Designing a nanobody against ribosomal silencing factor RsfS

The starting design is a nanobody (VHH) with this sequence: QLQLVESGGGLVQAGGSLRLSCTASGSAAIMGWFRQGPGKEREFVASIYWDDGSTYYVDSVKGRFTISRDNAKNTLYLQMNSLKSEDTAVYYCAAFSIYGGYFRLHWGKGTRVTVSS

Its target is the ribosomal silencing factor RsfS: MTTTPDTLTPADVARLAVDLAADKLASDIVMLDLRELTVFADYFVVMTADSVRQIEALEEDLSDAMEEAGVARHHREGTPASGWVLLDFADVIVHIFGPEEREFFGLERLWSRAPQVVRIL

Numbering runs sequentially along each chain and follows no antibody scheme. All structures and binding outcomes here are predictions, untested by experiment.

At the start, binder Ile30, Phe34, Phe44, Ser47 and Ala94 gather around Phe104 on a target helix, while binder Ile30, Phe96 and Leu105 meet its neighbour Phe105. Binder Phe103 lies against target strand residues Phe44, Trp84, Leu86 and Ile93. Salt bridges join binder Arg42 to target Glu101 and binder Arg104 to target Glu77.

1. Q: What is the predicted effect of Y56H+F96M on binding? A: Positive. Binder Tyr56 rests against target Arg109, whereas His56 hydrogen-bonds to target Glu103. Binder Met96 keeps the old contact with target Phe105 and adds Phe97 and Phe104, perhaps because a flexible chain fits better among these rings. Neither substitution can take the credit alone. This variant becomes the parent, the best design so far.

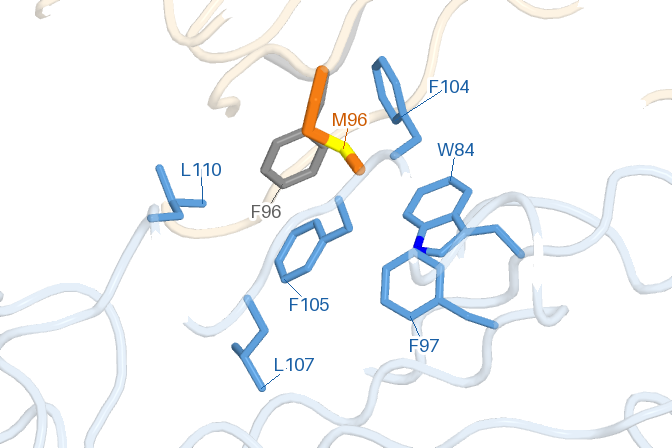
F96M beside target Phe97, Phe104 and Phe105, with the old side chain gray, the new one orange and target residues blue. Dashes in these pictures mark polar contacts in a single prediction; the text counts only contacts that most of the models share.

2. Q: Suppose R104E is present. Is the nanobody expected to be a poorer binder? A: Yes, a poorer one. Binder Arg104 forms a salt bridge with target Glu77, and the variant cannot be placed reliably. Bringing two carboxylates together probably causes repulsion. The parent stays.

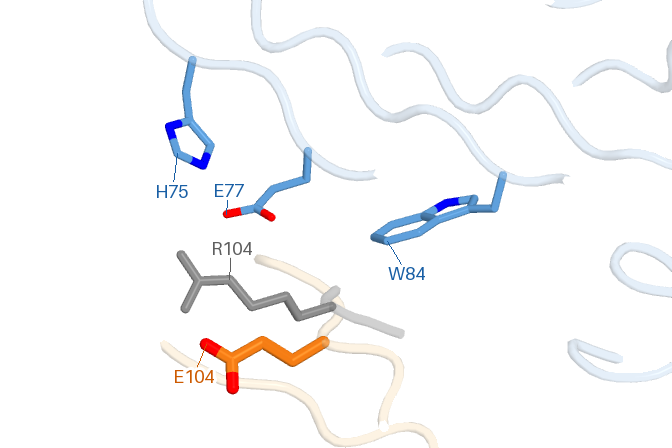
R104E with target His75, Glu77 and Trp84.

3. Q: Does Y49R weaken or strengthen modelled binding? A: It weakens it. Binder Tyr49 hydrogen-bonds to the target backbone at Phe105, Gly106 and Leu110, and leans on Arg109 and Leu110. Arginine retains only the packing against Leu110, and its positive charge may sit poorly near target Arg109. The variant is set aside.

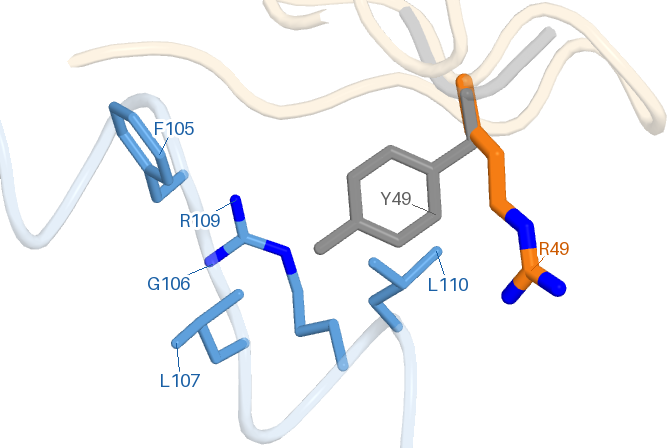
Y49R with target Phe105, Gly106, Arg109 and Leu110.

4. Q: How does I30Y affect computed binding? A: Very negatively. Binder Ile30 nestles against target Phe104 and Phe105, and with tyrosine no dependable pose emerges. A long, rigid ring with a polar tip presumably fits this hydrophobic spot badly. Ile30 stays.

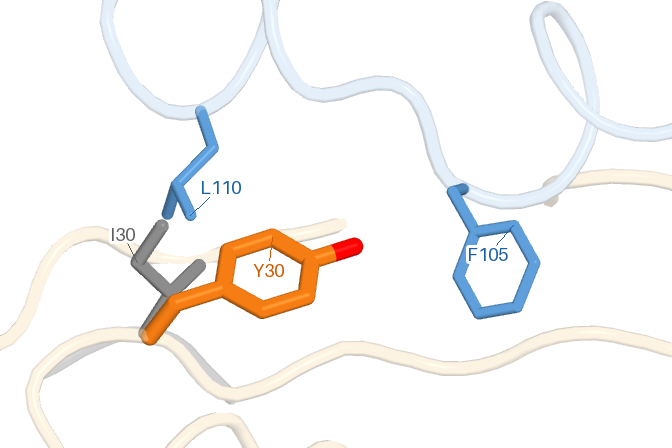
I30Y near target Phe105 and Leu110, with the parent laid onto the variant's pose.

5. Q: With G32V, should we predict a poorer binder? A: Yes, a far poorer one. Binder Gly32 only grazes target Phe104, and the valine variant's placement is uncertain. The likely reason is lack of room for a branched side chain. Glycine is kept.

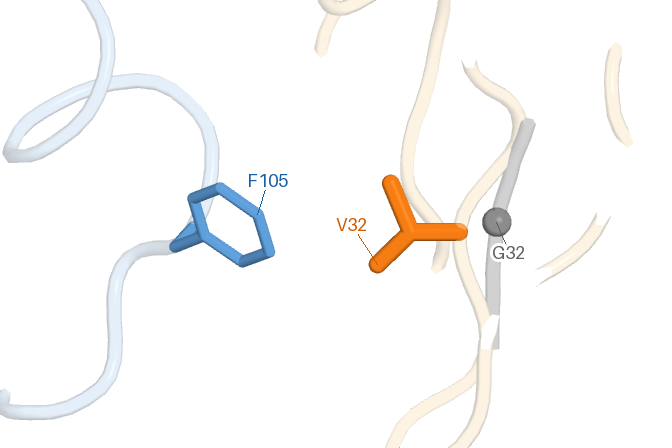
G32V near target Phe105, with the parent laid onto the variant's pose.

6. Q: Is Y49F+H56Y predicted to weaken or strengthen binding? A: To weaken it greatly. Binder position 49 loses the hydroxyl that can bond to the target backbone, and position 56 gives up the histidine that bonds to target Glu103. No trustworthy pose results, and the two effects cannot be separated. Neither substitution is kept.

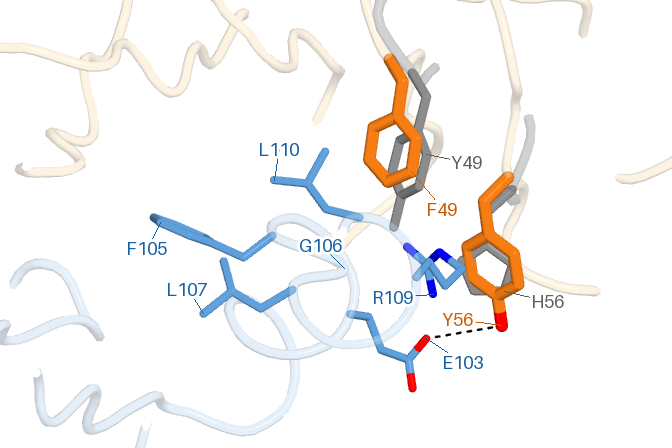
Y49F+H56Y with target Glu103, Phe105, Arg109 and Leu110.

7. Q: What is the computed effect of Y49V on binding? A: Positive. Binder Val49 gives up the tyrosine's hydrogen bonds and merely brushes target Leu110, so those bonds appear dispensable. Binder Phe103 gains contact with target Trp84 and Leu86, and binder Leu105 with target Phe105. Y49R makes the same gains, however, so they cannot be the whole explanation; being small and uncharged may also help. Val49 enters the parent.

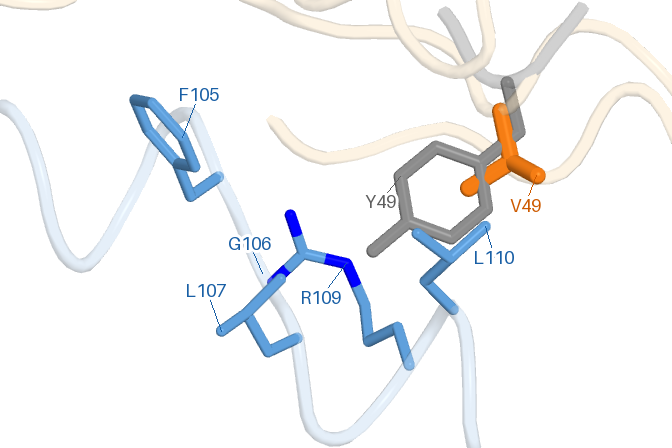
Y49V with target Phe105, Gly106, Arg109 and Leu110.

8. Q: Suppose the parent carries S47M. Does it become a poorer binder in the model? A: Yes, a poorer one. Binder Ser47 touches target Phe104 and hydrogen-bonds to Arg109. Methionine keeps the first contact but loses the bond, and binder Phe103 parts from target Trp84 and Leu86. A small polar residue seems better suited here, and Ser47 stays.

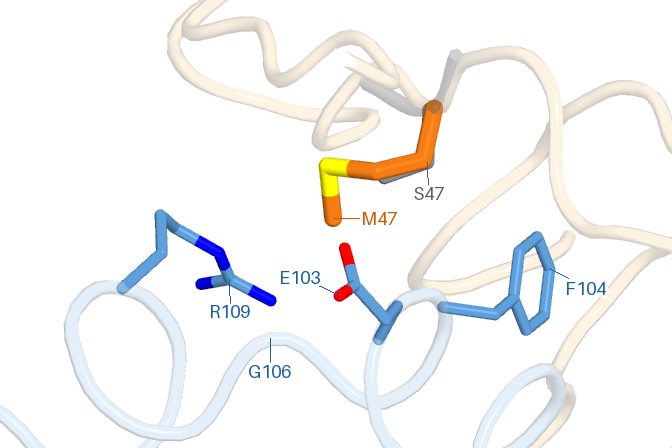
S47M with target Glu103, Phe104 and Arg109.

9. Q: Does G101N weaken or strengthen predicted binding? A: It strengthens it. Binder Gly101 hardly reaches Phe40, in a target loop. Asparagine hydrogen-bonds to that residue's backbone and packs against target Phe40 and Ile93, plausibly anchoring the binder loop with its short amide side chain. Asn101 is carried forward.

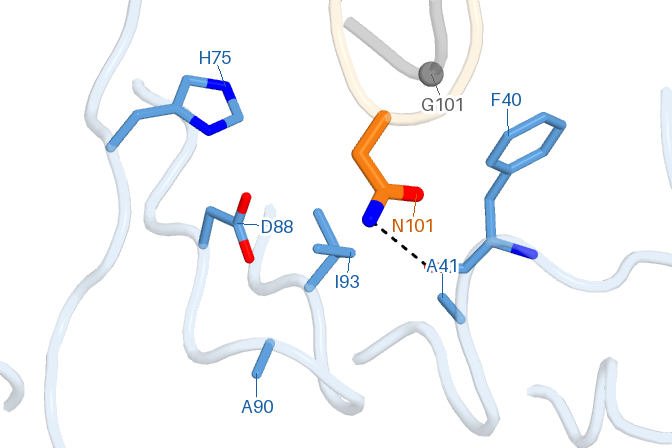
G101N with target Phe40, Ala41 and Ile93.

10. Q: What effect on binding is expected from A94W+M96W? A: A strongly negative one. Binder position 94 trades target Phe104 for Phe105, while position 96 adds target Trp84 and Phe97 to its Phe105 contact. But the nanobody shifts, and its Ile30 loses both target Phe104 and Phe105. Two bulky indoles probably overfill the interface, though the share of each is unknown. The parent stands.

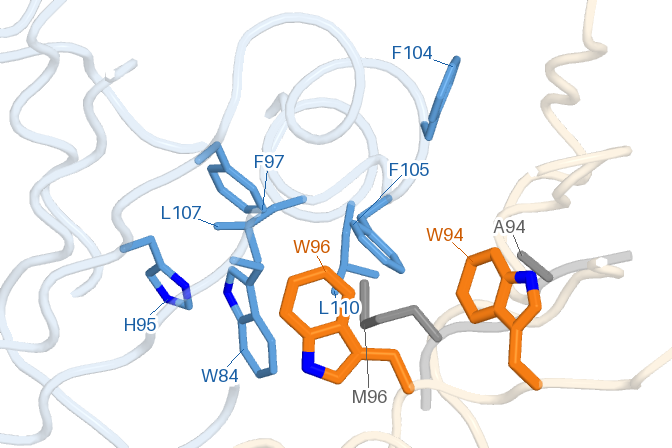
A94W+M96W with target Trp84, Phe97, Phe104 and Phe105.

11. Q: If A94K+F103H is present, is a poorer binder predicted? A: Yes, a much poorer one. Binder Ala94 touches target Phe104, and binder Phe103 covers target Phe44, Trp84, Leu86 and His95. The variant has no convincing placement. A charge at one largely hydrophobic site, a polar ring at the other, or both could be responsible. Both are dropped.

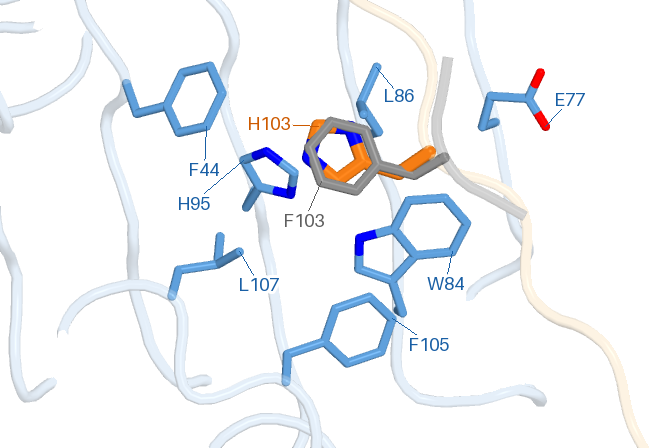
F103H with target Phe44, Trp84, Leu86 and His95.

12. Q: Is computed binding weaker or stronger with S47L? A: Far weaker. Leucine cannot replace the side-chain hydrogen bond from binder Ser47 to target Arg109, and its branched bulk may crowd target Phe104. The pose is too uncertain to confirm this, but the result agrees with S47M. Serine remains.

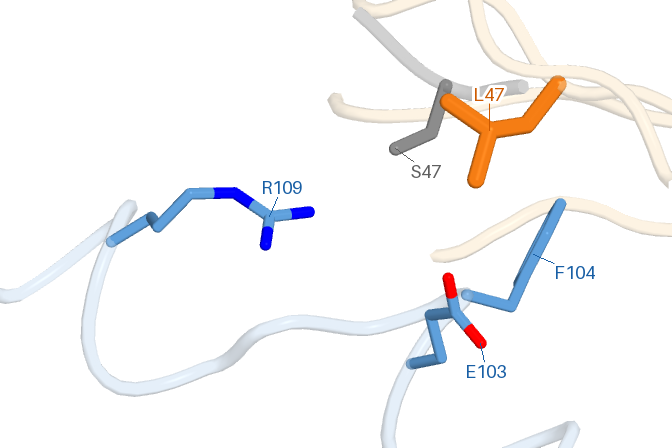
S47L with target Glu103, Phe104 and Arg109.

13. Q: What is the modelled effect of R104K on binding? A: Positive. Binder Arg104 has a salt bridge to target Glu77, whereas Lys104 lacks it and only skims target Trp84. The contacts do not explain the gain. Taken with R104E, it suggests that avoiding negative charge matters more than making the bridge. Lys104 joins the parent.

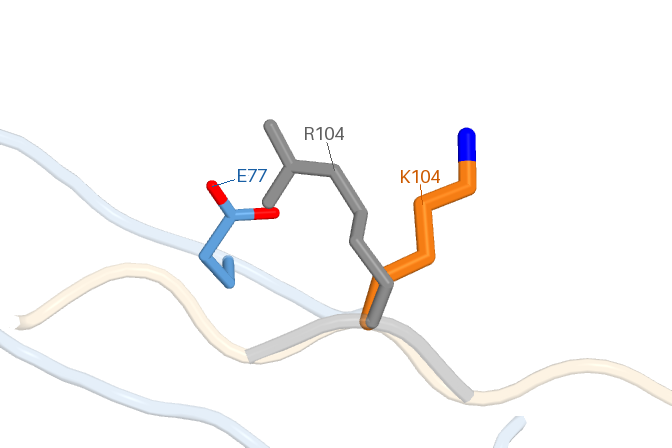
R104K with target Glu77.

14. Q: Suppose Y102L is made. Is the expected result a poorer binder? A: Yes, a far poorer one. Binder Tyr102 lies against target His75, which leucine scarcely reaches. Next door, binder Asn101 loses its hydrogen bond to the backbone of target Phe40, so the aromatic ring may help position this loop. Tyr102 is retained.

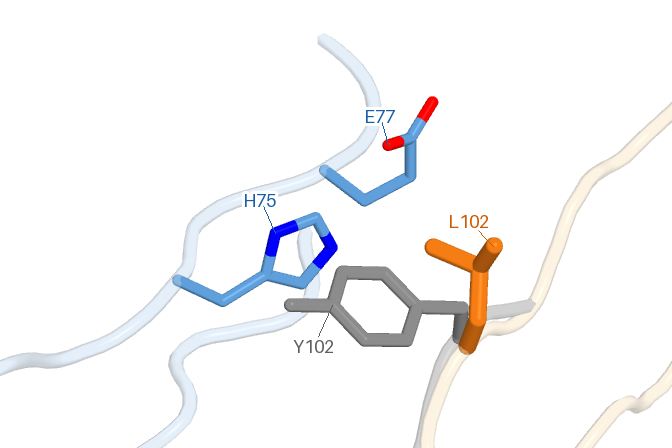
Y102L with target His75 and Glu77.

15. Q: Does N101G weaken or strengthen binding in the model? A: It weakens it. Returning binder position 101 to glycine removes the hydrogen bond to target Phe40 and the packing against Phe40 and Ile93, leaving only a faint touch on Phe40. This mirrors variant 9, and Asn101 stays.

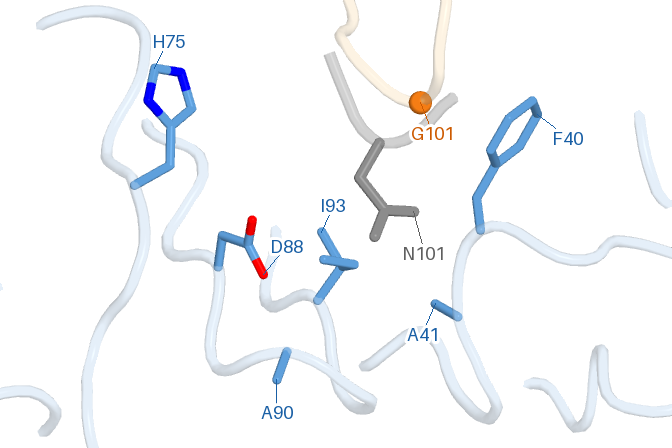
N101G with target Phe40, Ala41 and Ile93.

16. Q: What effect does I30M have on predicted binding? A: A strongly negative one. Binder Ile30 contacts target Phe104, Phe105 and Leu110, while methionine holds only Phe104. Gains elsewhere, including a hydrogen bond from binder Tyr102 to target Asp88, do not compensate. Together with I30Y, this suggests that isoleucine's compact, branched shape matters. The parent is unchanged.

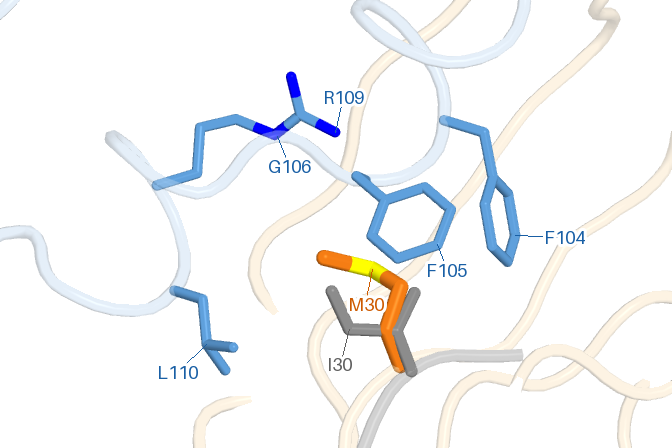
I30M with target Phe104, Phe105 and Leu110.

17. Q: With Y102M in place, is the nanobody predicted to bind more poorly? A: Yes, more poorly. The packing of binder Tyr102 against target His75 gives way to glancing contacts with His75 and Glu77. As with leucine, an aliphatic chain seems an inadequate stand-in for the flat ring. Tyr102 stays.

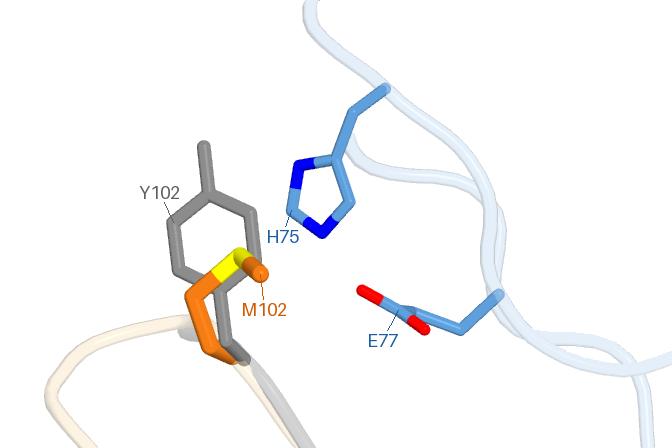
Y102M with target His75 and Glu77.

The best design overall is variant 13, carrying Y49V+Y56H+F96M+G101N+R104K: QLQLVESGGGLVQAGGSLRLSCTASGSAAIMGWFRQGPGKEREFVASIVWDDGSTHYVDSVKGRFTISRDNAKNTLYLQMNSLKSEDTAVYYCAAMSIYGNYFKLHWGKGTRVTVSS

It is predicted to bind far better than the starting design, with moderate confidence in the modelled interface.

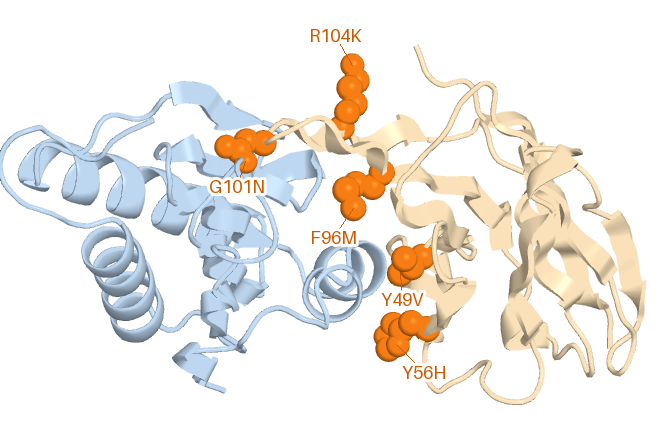
The final complex, with the target pale blue, the binder pale orange and the side chains that differ from the start as orange spheres.

What does RsfS want from a binder? The predictions favor a closely fitted, mostly hydrophobic surface around target Phe104 and Phe105, supplied by binder Ile30, Phe34, Phe44, Ala94, Met96 and Leu105. Shape appears to count, with isoleucine preferred at binder position 30 and glycine at 32. Over the target's strands, the best design keeps two aromatic rings: binder Tyr102 on target His75, and binder Phe103 on the patch around target Trp84 and Leu86.

Around this core, the predictions favor compact hydrogen-bonding side chains: binder Ser47 for target Arg109, and binder Asn101 for the backbone of target Phe40. Binder His56 bonds to target Glu103, though its benefit is not separated from that of Met96. Valine at binder position 49 and lysine at 104 are favored despite making little contact.

The predictions argue against bulk at binder positions 32 and 47, arginine at 49, negative charge at 104, aliphatic replacements at 102, paired tryptophans at 94 and 96, and lysine at 94 combined with histidine at 103.